The target was a bacterial SRPBCC domain-containing protein, possibly a single domain of it, with the sequence: MADMLHAIAIEAAPAKVYRALTTAPGLQGWWTGDAKAQARVRSVAVFGFGGGATVFRMRIVKLAPGKRVEWRCLGDDKEWKGTRLRFKLKRRKGGGTELRFTHAGWRSTKGWFRLCNTTWGALMFYLKGYVETGKKRPLFSGKA

The starting binder was a 112-residue nanobody (VHH): EVQLVESGGGLVQAGGSLRLSCVASGIAVELSAIAWYRQPPGNERDWVATILFHILRYADSVKGRFTVSRDNAKNTLYLQMNSLEPEDTATYYCWDGNGNIWGQGTLVTVSS

Here is the predicted structure of the unmutated complex.
């Protein structure tokens, strides 16, 4: 089992970061323009890519407002299936948020592990940009 | 800035094969959601195929005949088209699904 680990400082309160991670408008602002989500444990978030050609579904398994968001990746992709996305938020000394991200439980580092890891690194900066400026510029447009 | 340049189009007889290229700059093809679309004469653009990481998706009309591949060192996406039919006649476009950017297209004509 292997995990992807990222950290980033975001110049905004943890509550603002939490909303960007848990709401459809938030996810549309940094990840994909084709995102559906509700901030409820056991709800399923749906992420569309490439004009809807590729869709990933993830179940919310933990919510702690301003502190933690966790999803379990469902079986849309065999490498992602059963992996977990964990976002941990901590208020930084001097203001802002430290976000620690984990994509946990990969069965192999072959296949798409490295490319996915690079993409998460980019997505951390897209999240930072969205939360700090309010400008919706998701990494994936989602629709043609 | 992102640019996509398609090439490899031409005239081919039904049953033949053709390989299209999409050379990208300003993005890494292995990290982007990239697709092939085609526009038959007088019609709207139709989705053909998409690659995102290892995930390949094809329109039902081309499954088994068309194959998408990448050469990451050349930052190039390919569309191998086999068993071509007159209905495959179209201008083929490469699309960057991250930035919503289109190439200029390359014309494929399949004669009977």
């Amino acid at each position: 089992m292997a995990d992807m680990l990222h950290a980033i400082a975001i110049e905004a309160a943890p509550a603002k970061v939490y909303r960007a991670l848990t709401t459809a408008p938030g996810l549309q602002g940094w990840w994909t323009g084709d995102a559906k989500a509700q901030a409820r444990v056991r709800s399923v978030a749906v992420f569309g890519f490439g004009g809807g050609a590729t869709v990933f579904r993830m179940r919310i398994v933990k919510l702690a407002p301003g502190k933690r968001v966790e999803w379990r990746c469902l079986g849309d992709d065999k490498e992602w299936k059963g992996t977990r996305l964990r976002f941990k938020l901590k208020r930084r000394k001097g203001g802002g948020t430290e976000l620690r991200f984990t994509h946990a439980g990969w069965r192999s580092t072959k296949g798409w592990f490295r490319l996915c890891n690079t993409t998460w690194g980019a997505l951390m900066f897209y999240l930072k940009g969205y939360v700090e400026t309010g400008k919706k510029r998701p990494l994936f447009s989602g629709k043609a | 800035e992102v640019q996509l340049v398609e090439s490899g189009g031409g005239l081919v007889q039904a049953g033949g094969s053709l390989r299209l290229s999409c050379v990208a700059s300003g993005i890494a093809v292995e990290l982007s959601a990239i697709a092939w679309y085609r526009q038959p004469p007088g019609n709207e653009r139709d989705w053909v195929a998409t690659i995102l990481f290892h995930i390949l998706r094809y329109a039902d009309s081309v499954k088994g005949r068309f194959t998408v591949s990448r050469d990451n060192a050349k930052n190039t996406l390919y569309l191998q088209m086999n068993s071509l039919e007159p209905e495959d006649t179209a201008t083929y476009y490469c699309w960057d699904g991250n930035g919503n950017i289109w190439g200029q297209g390359t014309l494929v004509t399949v004669s009977s």

The site comprised target helix residues Leu115, Thr118 and Thr119 with nearby Trp112, a strand-and-loop region from Phe49 to Phe56, the loop residue Asp77, and the C-terminal tail from Leu139 to Ala144. The binder's CDR1 lay mainly against the helix, CDR2 spanned the helix and strands, and CDR3 followed the tail. Residues are numbered sequentially along each chain, not by an antibody scheme. All structures and binding outcomes described here were computed, not measured. Each step altered the best design so far, termed the reference, and was judged against it.

The first step, L31D, replaced a CDR1 leucine that rested on target Leu115 and Thr118. The predicted affinity fell far below that of the reference, and no reliable bound arrangement emerged. A carboxylate was probably ill suited to this largely nonpolar patch of helix.

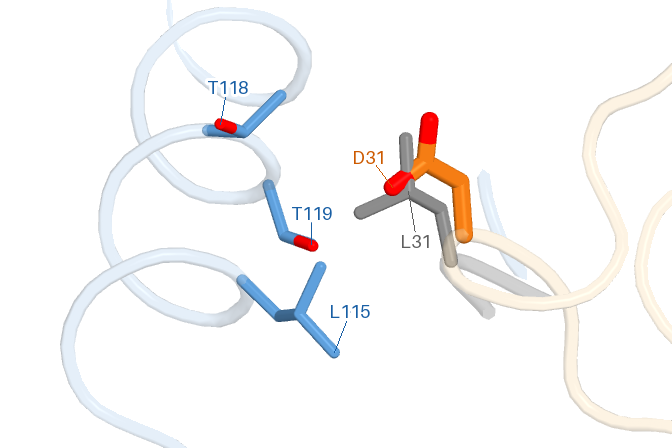
L31D laid onto the earlier design's pose near Leu115, Thr118 and Thr119, with the old side chain gray, the new one orange and target residues blue. The close-ups each come from a single predicted structure, whose polar contacts are dashed; only those that persist from model to model count as bonds in the text.

G97D added a side chain in CDR3, where glycine had hydrogen-bonded to target Ser141 through its backbone. Modelled engagement intensified, and this variant became the reference. Asp97 kept those bonds, added others to the Ser141 side chain and the backbones of target Gly50, Ser141 and Gly142, and lay against Gly50. Binder Asn98 traded its backbone bond with Ser141 for a bond to the Leu139 backbone, and binder Asn100 met Lys143. The aspartate plausibly helped by bridging the target's glycine loop and tail, since carboxylates readily accept hydrogen bonds from backbone amides.

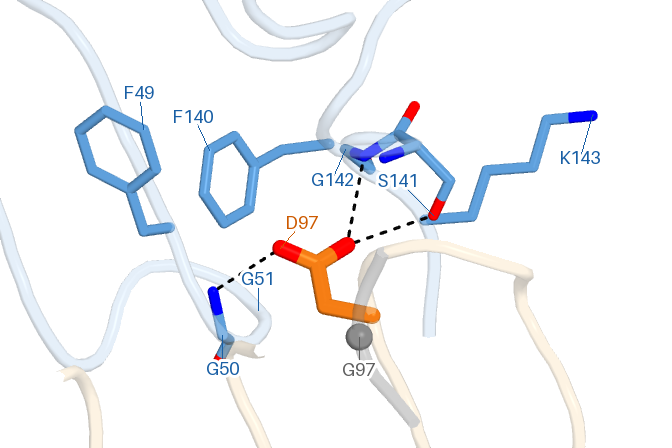
G97D among target residues including Gly50, Ser141 and Gly142.

L52I altered a CDR2 leucine seated against target Phe49, Thr54 and Phe140. The variant was predicted to rank below the reference. Isoleucine touched the same residues, so the contacts did not explain the loss, although branching nearer the backbone may have fitted less well.

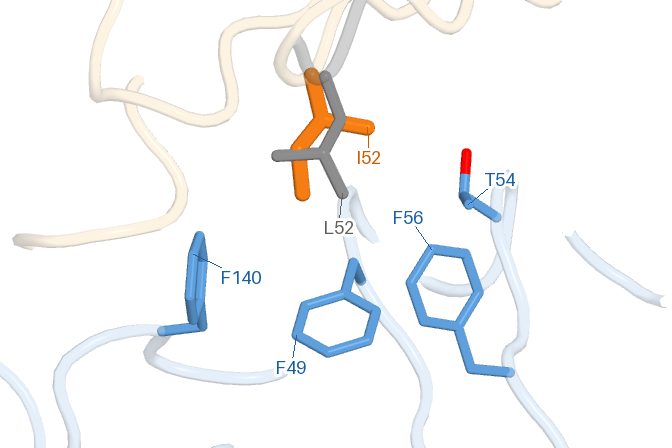
L52I with target Phe49, Thr54, Phe56 and Phe140.

F53V exchanged the CDR2 ring that lay across target Trp112, Leu115 and Thr119. This variant was expected to associate far less readily than the reference. Valine no longer reached Thr119, and binder Leu31 and Asn100 lost Leu115 and Lys143 respectively, though Asn98 settled against Leu139. The small side chain probably left the space beside the helix underfilled.

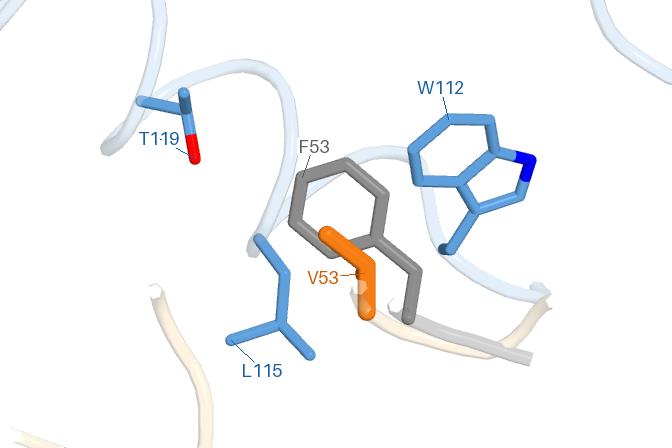
F53V with target Trp112, Leu115 and Thr119.

D97S put serine in place of the aspartate bonded to target Gly50, Ser141 and Gly142. With this substitution, binding was predicted to be much poorer. The binder could not be placed with confidence, suggesting that a short, neutral hydroxyl could not stand in for the carboxylate.

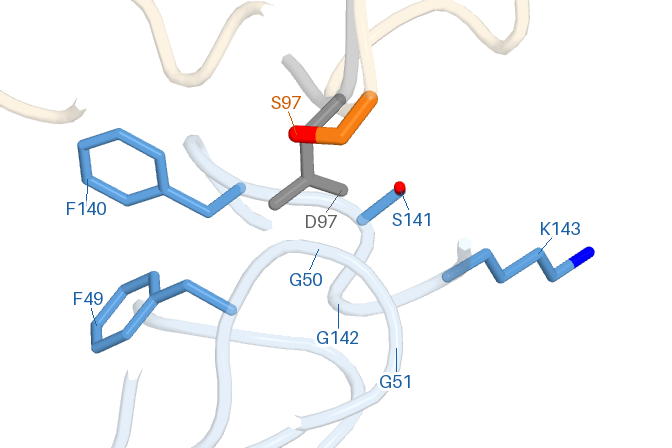
D97S near target residues including Gly50, Ser141 and Gly142.

I55F changed a CDR2 isoleucine in contact with target Thr54, Phe56 and Asp77. Its computed affinity trailed that of the reference by a wide margin. Phenylalanine kept the same partners, and binder Arg57 gained a hydrogen bond to the Ala53 backbone, but binder Trp95 lost Gly51 and Asn100 lost Lys143. The larger ring may have shifted the binder enough to loosen CDR3.

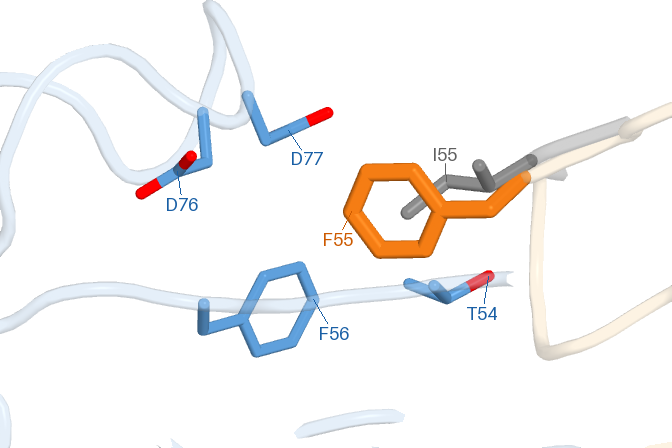
I55F with target Thr54, Phe56, Asp76 and Asp77.

H54F replaced a CDR2 histidine that leaned on target Trp112 and hydrogen-bonded to both it and Asp77. Predicted engagement faded sharply. Phenylalanine lay against target Gly111, Trp112 and Leu115 without those bonds, while binder Ile55 gained Trp112 and Asn100 lost Lys143. A smaller, polar ring seemed better suited to the neighbourhood of acidic Asp77.

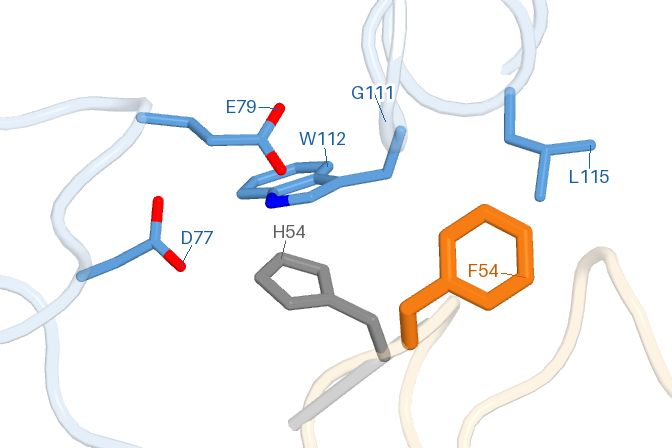
H54F with target Asp77, Glu79, Gly111, Trp112 and Leu115.

E30I substituted the CDR1 glutamate that rested against target Leu115. The binder ranked below the reference in predicted binding. Isoleucine reached Trp112 as well as Leu115, but binder Leu31 lost Thr118, and binder Phe53 lost Leu115 and Thr119. The new contact apparently came at the expense of its neighbours' hold on the helix.

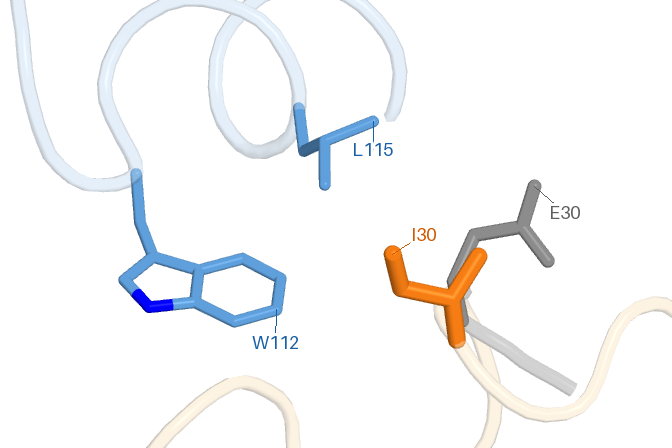
E30I beside target Trp112 and Leu115.

D97M introduced methionine where aspartate linked target Gly50 to Ser141 and Gly142. The variant was predicted to associate much less readily, and it had no dependable pose. A long, nonpolar side chain presumably could not satisfy the backbone groups lining this site.

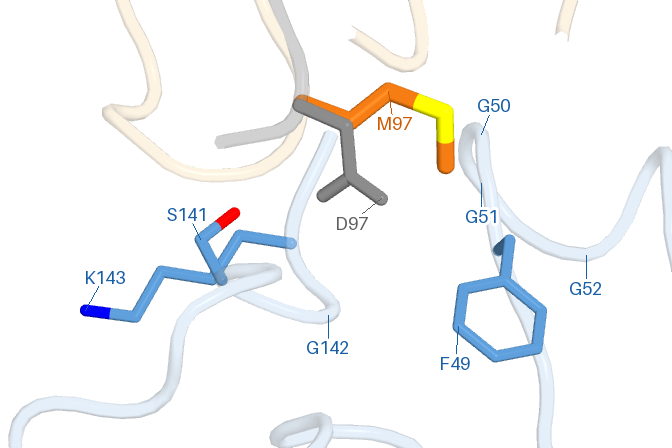
D97M laid onto the earlier design's pose, near target Gly50, Gly51, Ser141 and Gly142.

D97H offered an imidazole to the same target backbone groups that the aspartate had bonded. Here, binding was expected to be far poorer than for the reference. No well-defined complex was obtained. Histidine can form hydrogen bonds, but it was probably too bulky and lacked the negative charge.

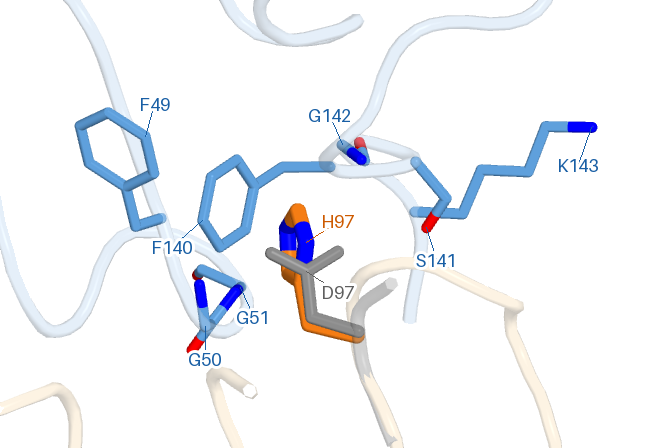
D97H laid onto the earlier design's pose, near target Gly50, Phe140, Ser141 and Gly142.

L31W enlarged the CDR1 side chain lying on target Leu115 and Thr118. The resulting affinity was computed to trail that of the reference. Tryptophan kept both partners, and binder Thr50 exchanged its Ala53 contact for a hydrogen bond to the Gly50 backbone. However, binder Asp97 lost its bond to the Ser141 side chain and Asn100 left Lys143, so accommodating the indole may have disturbed CDR3.

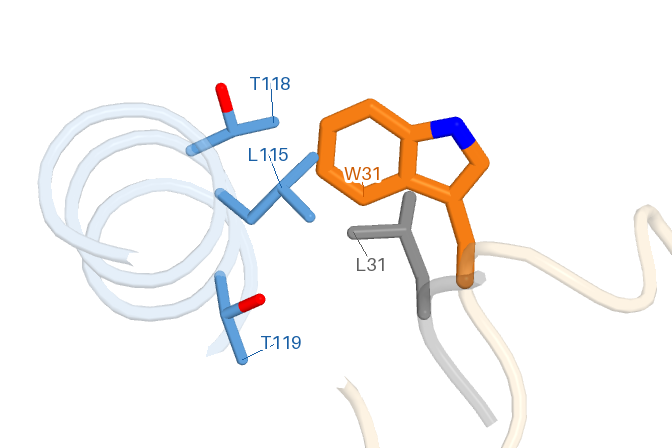
L31W with target Leu115, Thr118 and Thr119.

L52F+N98S+N100S altered CDR2 and CDR3 together. Leu52 had touched target Phe49, Thr54 and Phe140, Asn98 had bonded to the Leu139 backbone and rested on Phe140, and Asn100 had met Lys143. Modelled engagement weakened. Phe52 added target Phe56, but both serines only grazed the tail. Elsewhere in the binder, Tyr37 gained Ala144 and Arg57 bonded to the Ala53 backbone, while Leu31 lost Thr118 and Ala33 lost Phe140. A looser hold on the tail was a possible cause, though the substitutions could not be judged separately.

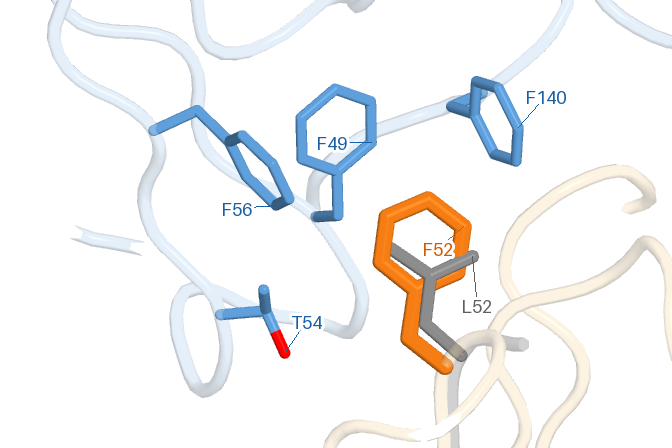
L52F with target Phe49, Thr54, Phe56 and Phe140.

F53Y added a hydroxyl to the ring lying against target Trp112, Leu115 and Thr119. The variant was predicted to rank above the reference and replaced it, now carrying G97D+F53Y. Tyrosine stayed against Trp112 and Leu115 and hydrogen-bonded to Thr119, although binder His54 lost its bond to Asp77. The gain probably came from pairing with the threonine hydroxyl while preserving the aromatic bulk that valine had lacked.

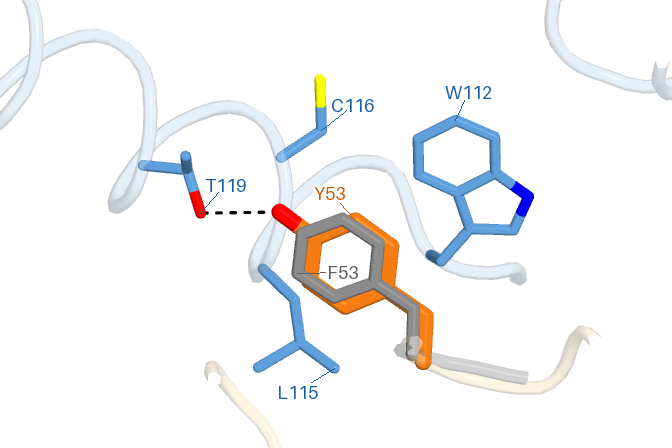
F53Y with target Trp112, Leu115, Cys116 and Thr119.

L31F+R57K+G99A changed the leucine on target Leu115 and Thr118, the arginine on target Ala53, and a CDR3 glycine without a persistent contact. The variant was expected to associate more readily than the reference, and all three substitutions were carried forward. Phe31 and Lys57 kept their predecessors' partners, and Ala99 made no lasting contact. Phenylalanine may have covered the helix better than leucine without the bulk of tryptophan, but the contacts did not explain the gain, and no substitution could be credited alone.

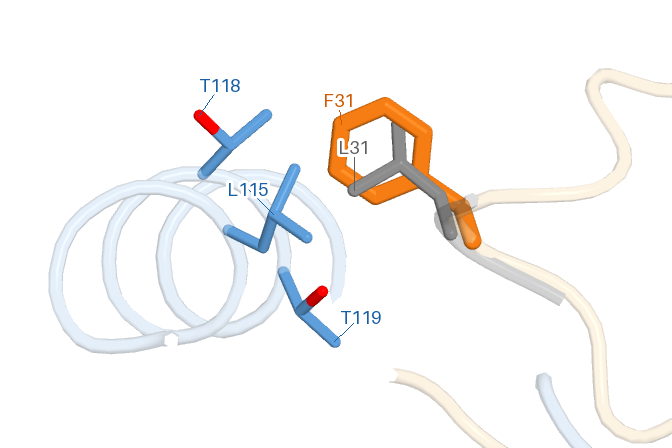
L31F with target Leu115, Thr118 and Thr119.

E30W replaced a glutamate that by now only brushed target Leu115. With this change, binding was predicted to be much poorer. Tryptophan settled on Leu115, binder Phe31 reached Thr119, and binder Tyr53 pressed against Cys116 and Thr119. These added contacts did not account for the loss. As isoleucine had also fared worse here, the position may favor a polar or charged residue.

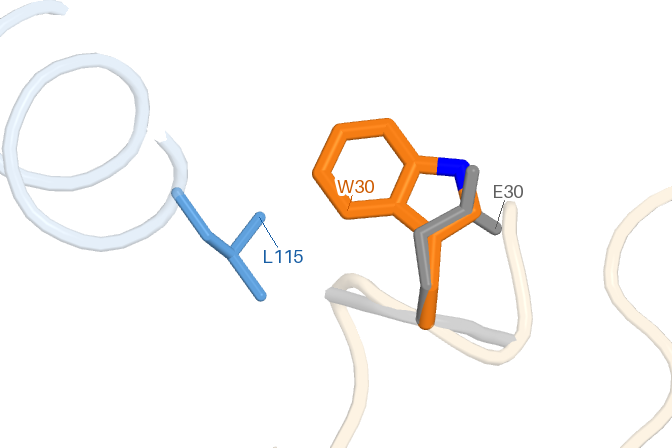
E30W beside target Leu115.

F31W+T50N+Y53D spanned CDR1 and CDR2. Phe31 had covered target Leu115 and Thr118, Thr50 had touched Ala53 and bonded to the Gly50 backbone, and Tyr53 had lain on Trp112 and Leu115 while bonding to Thr119. The predicted affinity fell far short of the reference's, with no trustworthy placement of the binder. A charge in place of the ring at position 53 was a plausible cause, but tryptophan at 31 had already been unfavorable and T50N was never tested alone.

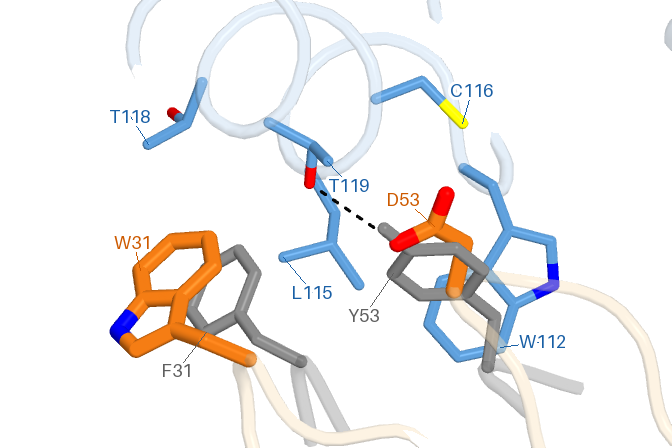
Y53D and F31W with target Trp112, Leu115, Cys116, Thr118 and Thr119.

L56I exchanged a CDR2 leucine that had no consistent contact with the target. Computed engagement remained about steady, and the reference was retained. Isoleucine likewise made no lasting contact, which probably explained the indifference.

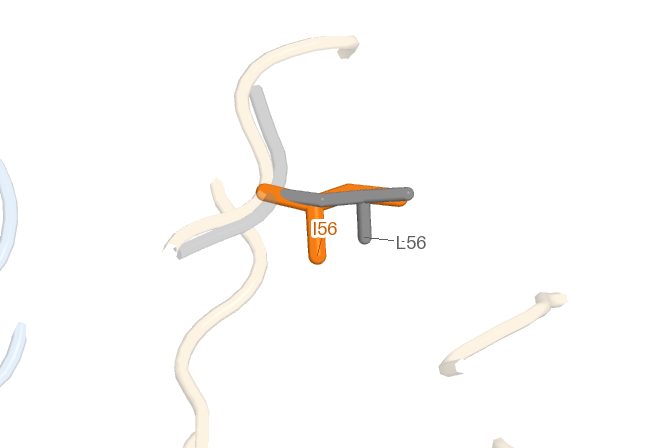
L56I, with no target residue close enough to be drawn.

D97W placed tryptophan at the aspartate that bonded target Gly50, Ser141 and Gly142. The binder was predicted to rank far below the reference and adopted no convincing bound position. Together with serine, methionine and histidine, this suggested a tight, backbone-lined site that tolerated glycine but, among the side chains tried, rewarded only aspartate.

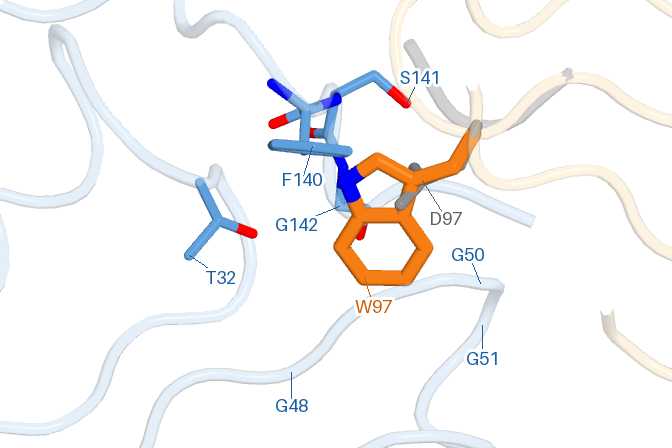
D97W laid onto the earlier design's pose, near target Gly48, Gly50, Ser141 and Gly142.

The best design overall carried L31F+F53Y+R57K+G97D+G99A. It had a confidently modelled interface and was predicted to bind far better than the starting nanobody. Its sequence was: EVQLVESGGGLVQAGGSLRLSCVASGIAVEFSAIAWYRQPPGNERDWVATILYHILKYADSVKGRFTVSRDNAKNTLYLQMNSLEPEDTATYYCWDDNANIWGQGTLVTVSS

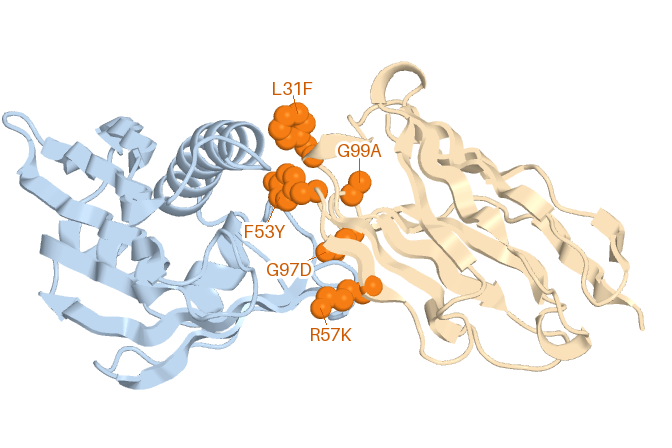
The whole final complex, with the target pale blue, the binder pale orange and side chains that differ from the start as orange spheres.

Taken together, the predictions favored a binder that combined a polar anchor in CDR3 with closely fitted packing by CDR1 and CDR2. The anchor was Asp97, bonded to target Gly50, Ser141 and Gly142, and accompanied along the tail by binder Trp95, Asn98, Asn100 and Trp102. Against the helix, they favored an aromatic ring at position 53, preferably a tyrosine able to bond to target Thr119, and leucine or phenylalanine at 31. In the rest of CDR2, they preferred leucine at 52 and isoleucine at 55 against the strands, and histidine at 54 beside target Trp112, whereas position 56 accepted a conservative exchange.

The predictions disfavored serine or bulky residues at 97, aspartate or tryptophan at 31, a small side chain at 53, isoleucine at 52, phenylalanine at 54 or 55, and hydrophobic replacements for Glu30. Several variants gained contacts yet lost predicted affinity, so matching the size and polarity of each part of the site appeared to matter more than adding nonpolar surface.